# Substitutions in a minibinder against a DUF995 protein

The starting design is an 83-residue minibinder with three helices. It rests its second helix against the strands and loops of its target, a DUF995 domain-containing protein from Rhodobacterales, possibly represented here by a single domain. All structures and binding outcomes below come from computation, not measurement.

Target sequence: MRRFALIVLLIWPFTASAGDVWTPLSGSEIREALTGRTLQYETAWQDFRASGKTLYNAGSDSWGNWRIEDDQYCSQWPPNDLWACYEMERSGDRLRFVGPNNDITEADYKE

Starting binder: QLSKEEKKFIKQVENNLKELKKLVKELEKGKKKTSAKVIPPLQAFIIIQLEEIKKNPNLRKYYDEFEKEYTKAKKIYERKISQ

Co-folded model of the target and the binder:
């Protein structure tokens, strides 16, 4: 006597949002992900303009410059001349900036 | 003597200081979504506020408060980028 057991896969309505799976972005992928877009941080937002200008707002405006350099996002905030660069990663609809010593800034698209 | 325009400007400086204190406090707590990347634009904003305060005697009382926030932001940044 043989039993044929069909494994019934229960379709679980599970919206597995990205969580901990993060994929590195190339420089061209960073440019596509940021140009013309606005990101939301916990208490601030930032837009990224095709001109290479960026506006950071945490209640007041700070104008800066951004560019892609060697698969990194780099920004500079006058009157400071320093350029700081970050690797970027993506998980679903979420982005994060990876700074020195694994200093993570997570962001969502504001729009 | 304070004009309507001067009163409005002082109110803007007060609001800016309030929001700045809140943001620096969040940075000091080390929340995962608020990191060192946000500090350079914050420092740029603080420097610009300090320059405007120096130009206006009615704002001098806010100078020490903005300078304090600049010092906090600088220390946080240096800690985050060092090993």
């Amino acid at each position: 006597m043989r039993r044929f057991a069909l494994i019934v896969l229960l379709i679980w309505p599970f919206t597995a949002s990205a969580g901990d799976v993060w994929t590195p972005l190339s420089g061209s992928e960073i440019r596509e992900a940021l140009t013309g877009r606005t990101l939301q941080y916990e208490t601030a937002w930032q837009d990224f303009r095709a001109s290479g200008k960026t506006l950071y707002n945490a209640g007041s405006d700070s104008w800066g410059n951004w560019r892609i350099e060697d698969d990194q996002y780099c920004s500079q905030w006058p009157p400071n001349d320093l350029w700081a660069c970050y690797e970027m990663e993506r998980s679903g609809d979420r982005l994060r900036f990876v700074g020195p010593n694994n200093d993570i800034t997570e962001a969502d698209y504001k729009e | 003597q304070l004009s309507k325009e001067e009163k409005k400007f002082i109110k803007q400086v007060e609001n800016n200081l309030k929001e700045l204190k809140k943001l620096v406090k969040e940075l000091e707590k080390g929340k995962k979504k608020t990191s060192a990347k946000v500090i350079p634009p914050l420092q740029a904003f603080i420097i610009i506020q300090l320059e405007e305060i120096k130009k206006n005697p009615n704002l001098r009382k806010y100078y020490d408060e903005f300078e304090k926030e600049y010092t906090k932001a600088k220390k946080i940044y240096e800690r985050k980028i060092s090993q």

Along the binder's helix 2, Lys37, Val38, Pro40, Pro41 and Ala44 cover an aromatic surface formed by target Tyr41, Tyr56, Trp77, Tyr86 and Phe97. Helix 1 reaches target Ser60, and the end of helix 3 meets target Asn101 and Asp103. Each candidate is compared with the template, meaning the best design so far.

## V38E

Q: The binder's Val38, in helix 2, leans on target Tyr56. Tighter or looser binding after V38E?

A: Tighter, by prediction, and this candidate becomes the template. Glu38 stays against target Tyr56, hydrogen-bonds to it, and also reaches Tyr41 and Thr105. Glutamate probably suits the site because its longer stem can lie against the rings while its carboxylate accepts a hydrogen bond.

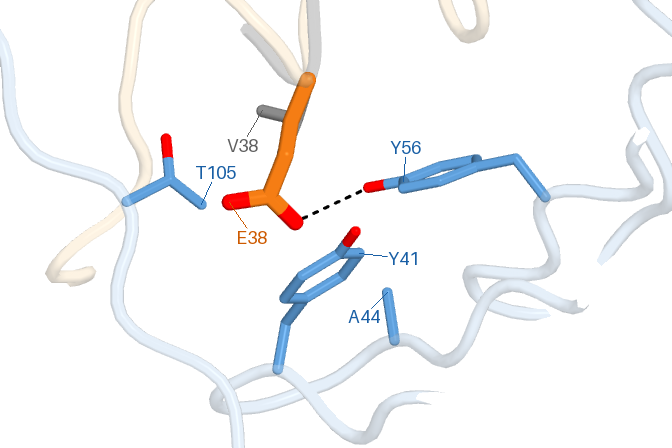
V38E beside target Tyr41, Ala44, Tyr56 and Thr105, with the old side chain gray, the new one orange and target residues blue. The close-ups each come from a single predicted structure, whose polar contacts are dashed; the discussion ignores those that don't recur across predictions.

## K32Y/I47M/Q83V

Q: The binder's loop residue Lys32 has no regular partner, Ile47 in helix 2 touches target Pro79, and the terminal Gln83 makes a backbone hydrogen bond to target Asn101. Does K32Y/I47M/Q83V bind more tightly than the template?

A: No, it is predicted to bind far less tightly. The candidate cannot be placed reliably on the target, and the loss cannot be assigned to any one substitution.

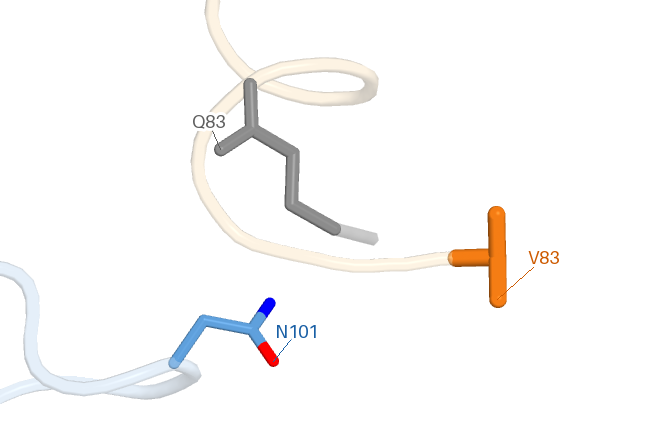
Q83V near target Asn101, overlaid on the template's pose.

## S35H

Q: Ser35, in the binder's loop before helix 2, sits against target Thr105 and hydrogen-bonds to it. If we make S35H, do we lose affinity?

A: Yes, predicted affinity falls steeply, and no dependable complex emerges. A histidine ring may be too bulky for the place that the small serine occupies.

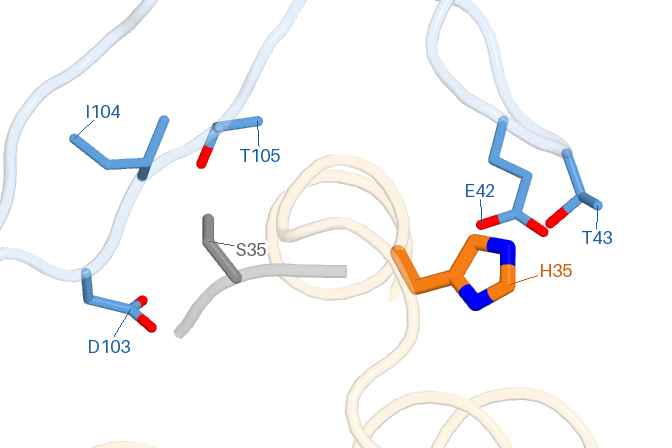
S35H on the template's pose, with target Glu42, Thr43, Asp103, Ile104 and Thr105.

## F45M

Q: The binder's Phe45, in helix 2, rests against target Ser60. Tighter or looser after F45M?

A: Far looser in the prediction, with the binder's placement left uncertain. Flexible methionine may fit poorly because it offers this loop serine neither a flat ring nor a good hydrogen-bond partner.

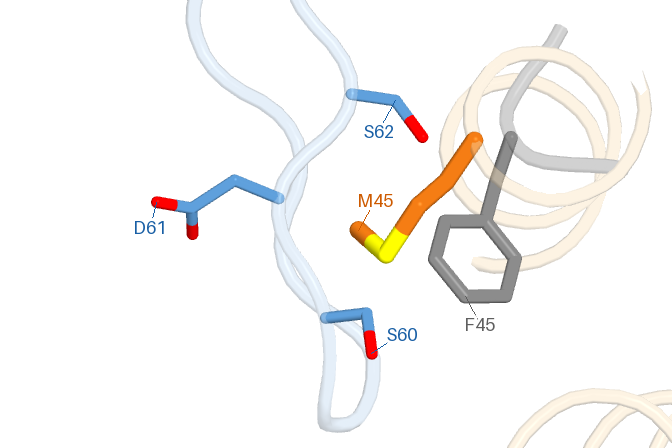
F45M on the template's pose, with target Ser60, Asp61 and Ser62.

## I81H

Q: Ile81, late in the binder's helix 3, forms a backbone hydrogen bond to target Asn101. Does the I81H candidate hold the target more tightly than the template does?

A: No, modelled binding is much weaker, and no trustworthy arrangement is found. Histidine could make the same backbone bond, so that contact does not explain the loss.

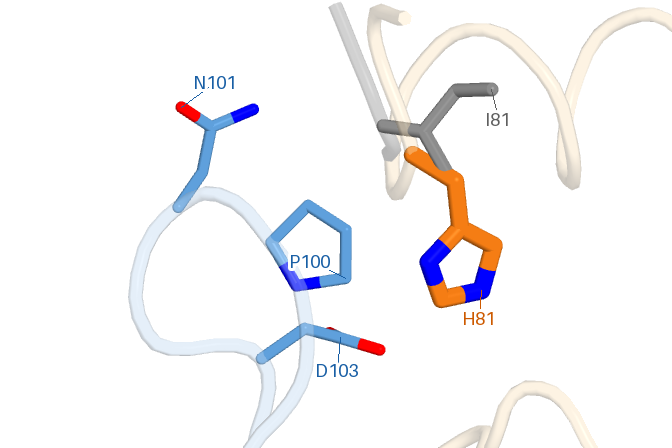
I81H on the template's pose, with target Pro100, Asn101 and Asp103.

## E38F/P41H/A44S

Q: In the binder's helix 2, Glu38 hydrogen-bonds to target Tyr56, Pro41 lies against target Tyr56 and Trp77, and Ala44 also touches that tryptophan. Does E38F/P41H/A44S cost affinity?

A: Yes, computed affinity drops sharply, and the candidate has no clear seat on the target. Two larger rings and an added hydroxyl may disrupt a close fit over the aromatic surface, though their effects cannot be separated.

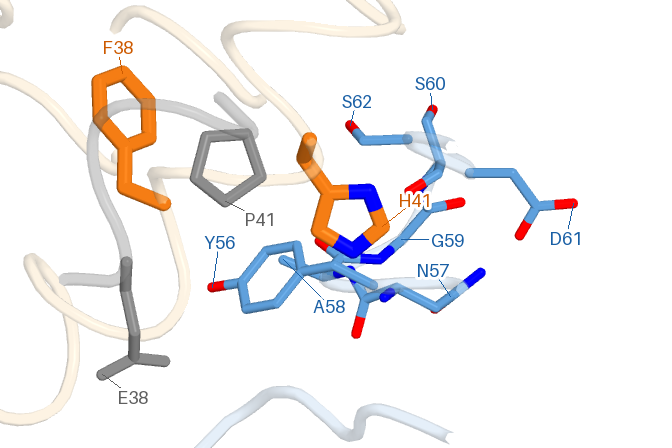
P41H and E38F on the template's pose, with target Tyr56 through Ser62.

## I46F

Q: The binder's Ile46 lies in helix 2 but makes no consistent contact with the target. Tighter or looser after I46F?

A: Much looser, as modelled, with no reliable binding position. Interface contacts do not account for this. Possibly the larger ring disturbs how the binder's own helices fit together.

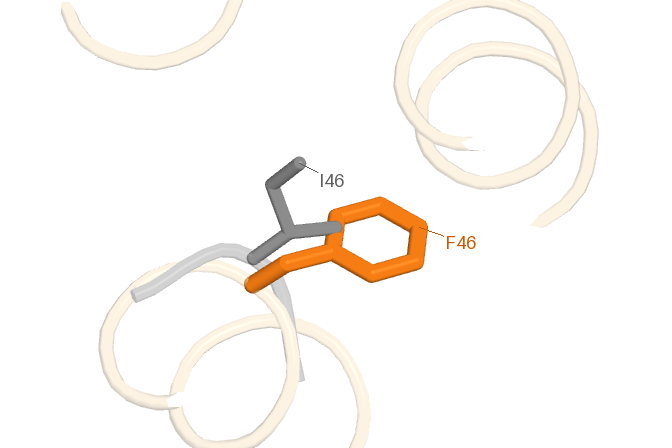
I46F on the template's pose, with no target residue close enough to draw.

## E19L

Q: Glu19, in the binder's helix 1, also lacks a regular partner on the target. Does E19L bind more tightly than the template?

A: Yes, it is predicted to, and it becomes the template. Leu19 makes no lasting contact either, but the interface changes elsewhere. Binder Leu27 meets target Asp103, and binder Lys32 pairs backbone to backbone with target Ile104, while binder Ser35 and Ala36 lose their hydrogen bonds to target Thr105 and Asp103. The benefit may be indirect, perhaps through a steadier helix 1 or the removal of a charge.

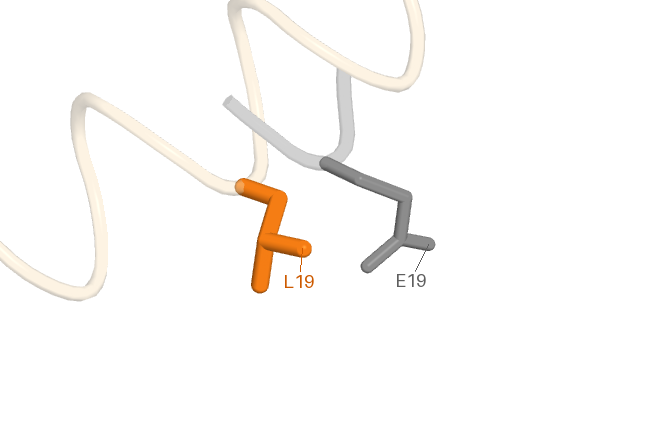
E19L, with the old binder laid onto the new pose and no target residue close enough to draw.

## E38V/A44F/Y77A

Q: Binder Glu38 touches target Tyr41 and hydrogen-bonds to Tyr56, binder Ala44 meets target Trp77, and binder Tyr77, in helix 3, grazes target Tyr86. If we make E38V/A44F/Y77A, do we lose affinity?

A: Yes, a large loss is predicted, and the complex is too uncertain to read. Restoring Val38 undoes an earlier gain, Phe44 may crowd the tryptophan, and Ala77 may leave a gap within the binder. Any of these could contribute.

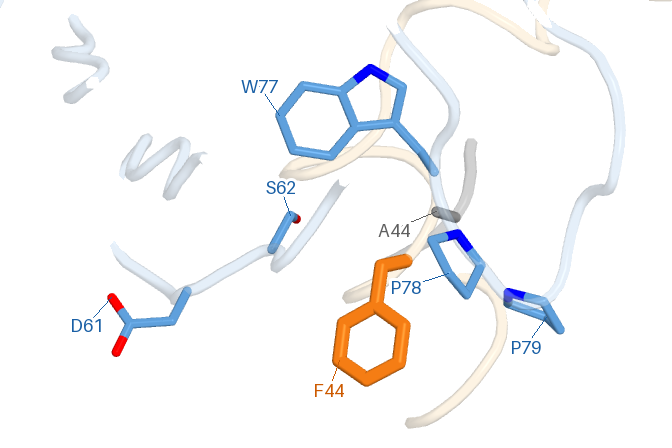
A44F on the template's pose, with target Asp61, Ser62, Trp77, Pro78 and Pro79.

## N15K/K37P/F45D

Q: Binder Asn15, in helix 1, has no settled contact. Binder Lys37 hydrogen-bonds to target Tyr41 and Gln46 and lies against Tyr73, Tyr86, Phe97 and Thr105, while binder Phe45 rests on target Ser60. Tighter or looser after N15K/K37P/F45D?

A: Tighter, as computed, and all three substitutions enter the template. Lys15 brushes target Ala58, Pro37 sits against target Tyr86, Phe97 and Thr105, and Asp45 hydrogen-bonds to target Ser60. Binder Gln12 now reaches target Gly59 and Ser60, and binder Lys22 forms a salt bridge with target Glu42, although binder Lys32 releases target Ile104.

Proline is well tolerated near the start of a helix and fits against aromatic rings, while aspartate complements a serine hydroxyl. Both plausibly help, but this candidate alone cannot divide the credit.

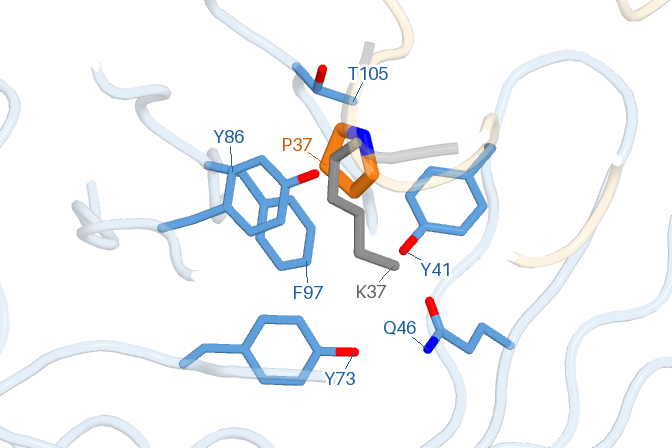
K37P among target Tyr41, Gln46, Tyr73, Tyr86, Phe97 and Thr105.

## D45F

Q: The binder's Asp45 now hydrogen-bonds to target Ser60. Does D45F, which restores the starting residue, bind more tightly than the template?

A: No, far less tightly by prediction, with no convincing placement. This isolates position 45 and suggests that the present template depends on a small polar partner for the serine, although earlier designs accommodate phenylalanine.

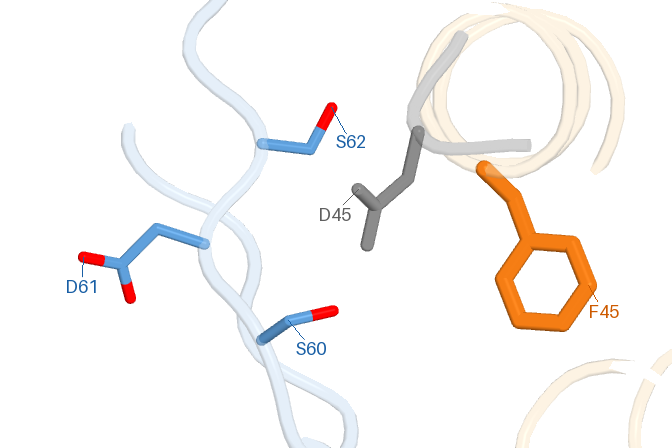
D45F on the template's pose, with target Ser60, Asp61 and Ser62.

## L27V/K33Q/P41K

Q: Binder Leu27, in helix 1, touches target Asp103, binder Lys33 forms a salt bridge from the loop to target Glu106, and binder Pro41 sits against target Tyr56 and Trp77. Do we lose affinity with L27V/K33Q/P41K?

A: Yes, expected affinity falls a long way, and the binding position is unresolved. Both candidates that replace Pro41 fare badly, hinting that its compact ring matters, but each carries other substitutions. Here the charge needed for the salt bridge is also removed.

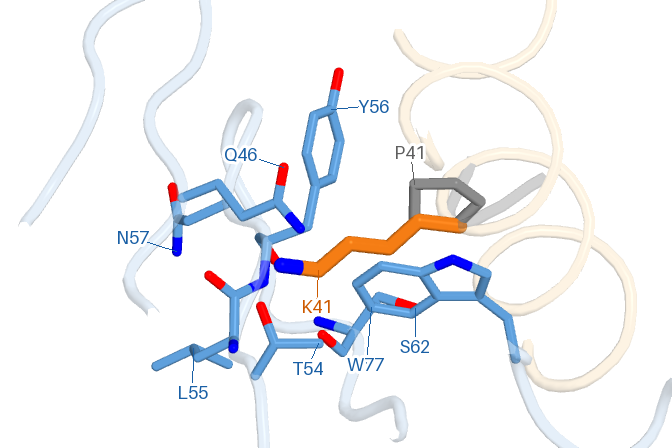
P41K on the template's pose, with target residues including Gln46, Tyr56, Ser62 and Trp77.

## S35L

Q: In this template, the binder's loop residue Ser35 only skims target Thr105. Tighter or looser after S35L?

A: Looser, according to the prediction. Leu35 makes a backbone hydrogen bond to target Thr105, but binder Thr34 loses a hydrogen bond to that threonine, and binder Lys33 loses its salt bridge to target Glu106. As with histidine, a larger side chain here seems to unsettle the loop.

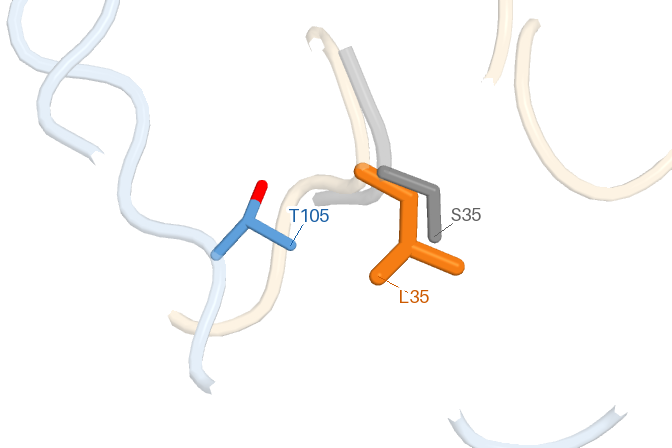
S35L beside target Thr105.

## L19Q

Q: The binder's Leu19, in helix 1, now lightly contacts target Thr43 and Ala58. Does L19Q bind more tightly than the template?

A: No, modelled binding is far weaker, even though Gln19 hydrogen-bonds to target Thr43. Leucine outperforms both glutamate and glutamine, so the position appears to prefer a nonpolar side chain. A new hydrogen bond may not repay the cost of taking a polar group away from water.

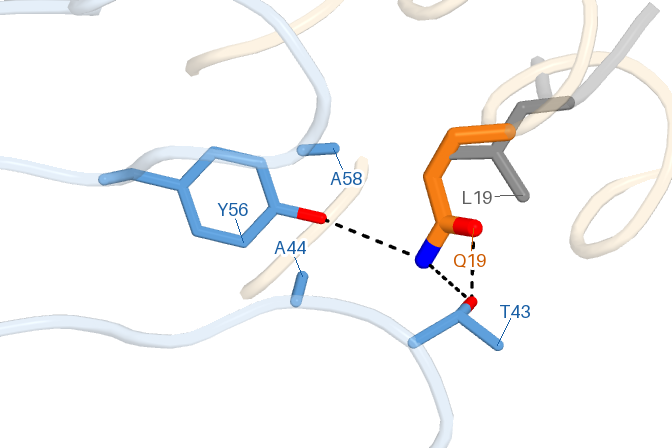
L19Q with target Thr43, Ala44, Tyr56 and Ala58.

## Q12H

Q: Gln12, in the binder's helix 1, lies along target Gly59 and Ser60. If we make Q12H, do we lose affinity?

A: Yes, predicted affinity falls greatly. His12 keeps no regular hold on the target, binder Pro41 loses its backbone hydrogen bond to target Ser62, and binder Lys33 no longer nestles against target Glu106. Flexible glutamine may follow the target's loop better than a rigid ring can.

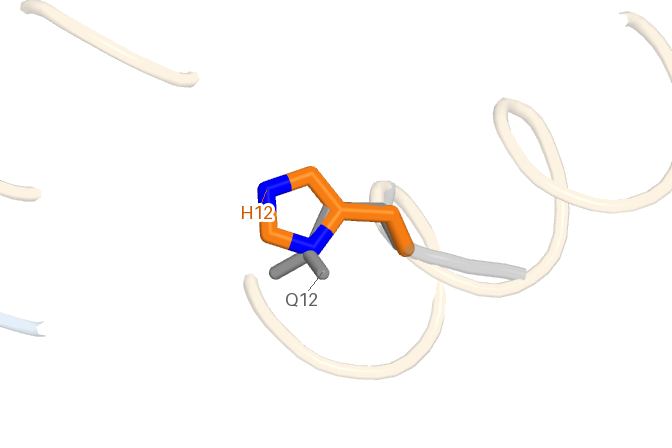
Q12H, with the old binder laid onto the new pose and no target residue close enough to draw.

## L27H

Q: The binder's Leu27, late in helix 1, rests against target Asp103. Tighter or looser after L27H?

A: Neither, really: predicted binding is about the same, and the template keeps leucine. His27 only grazes target Asp103, while binder Asp45 gains contact with target Ser62. Close contact at position 27 probably contributes little.

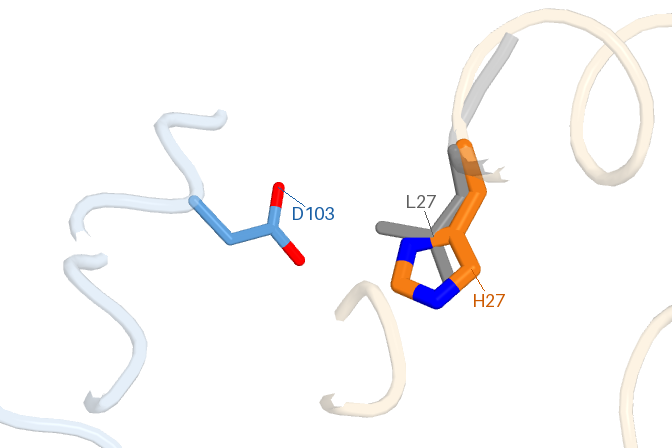
L27H beside target Asp103.

## T34W

Q: The binder's loop residue Thr34 hydrogen-bonds to target Ile104 and Thr105 through both its backbone and its hydroxyl. Does T34W bind more tightly than the template?

A: No, less tightly, as computed. Trp34 keeps the backbone bonds and leans on target Asp103, but the hydroxyl's bonds disappear, as does the salt bridge from binder Lys33 to target Glu106. Added bulk apparently cannot replace polar contacts along this strand.

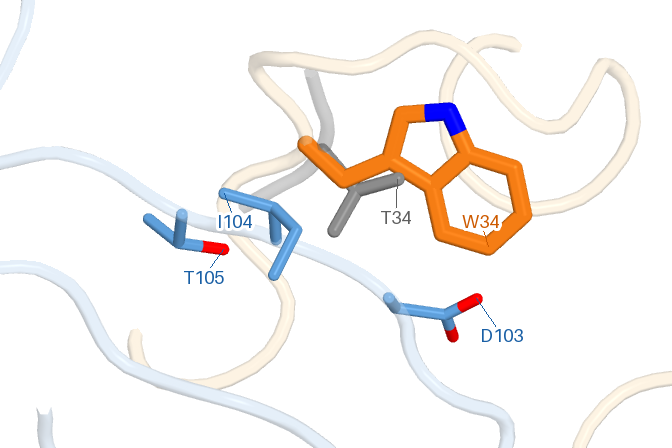
T34W with target Asp103, Ile104 and Thr105.

## T34N/P37F/D45M

Q: Binder Thr34 bonds to target Ile104 and Thr105, binder Pro37 meets target Tyr86, Phe97 and Thr105, and binder Asp45 bonds to target Ser60. Does T34N/P37F/D45M cost affinity?

A: Yes, the predicted loss is large, and the binder shifts. Asn34 still bonds to the strand, Phe37 additionally reaches target Tyr41 and Tyr73, and Met45 touches target Ser60 without a hydrogen bond. In helix 1, Gln12 leaves the target's loop and Lys22 loses its salt bridge. Those losses may outweigh the extra aromatic contact, but no single substitution can be blamed.

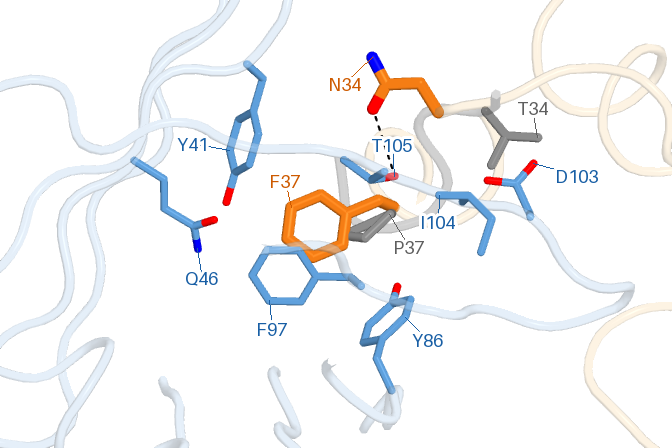
P37F and T34N with target residues including Tyr41, Tyr86, Phe97, Asp103, Ile104 and Thr105.

## What the predictions favor

The best design overall is V38E/E19L/N15K/K37P/F45D. It is predicted to bind far better than the starting design, and its interface is modelled with confidence.

Final binder: QLSKEEKKFIKQVEKNLKLLKKLVKELEKGKKKTSAPEIPPLQADIIIQLEEIKKNPNLRKYYDEFEKEYTKAKKIYERKISQ

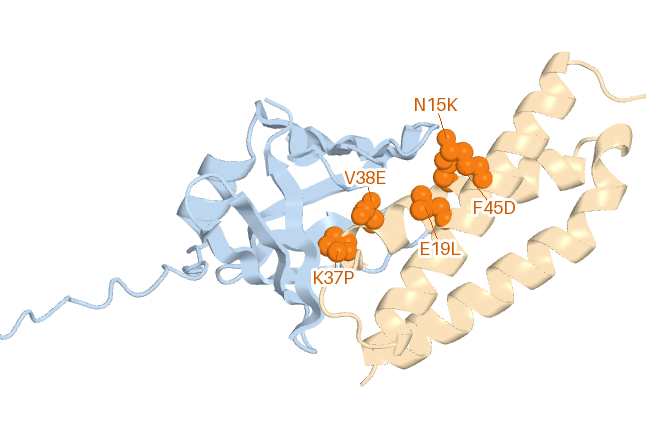
The whole final complex, with the target pale blue, the binder pale orange and side chains that differ from the start as orange spheres.

The predictions favor a binder whose helix 2 lays compact side chains over the target's aromatic surface: Pro37 against target Tyr86 and Phe97, and Pro40, Pro41 and Ala44 around target Trp77. The case for compactness is tentative, since it rests on combined substitutions. Single substitutions support two acidic hydrogen-bond acceptors, binder Glu38 for target Tyr56 and binder Asp45 for target Ser60.

In the binder's preceding loop, they favor Thr34 bonded to target Ile104 and Thr105, with a small Ser35 beside it and Lys33 within reach of target Glu106. In helix 1, they favor flexible Gln12 and nonpolar Leu19, while Lys22 pairs with target Glu42 and position 27 accepts leucine or histidine.

They argue against bulky residues at binder positions 34 and 35, polar ones at 19, and hydrophobic replacements for Asp45. They also favor keeping binder Ile46 and Ile81, which appear to matter even though neither side chain has a clear partner on the target.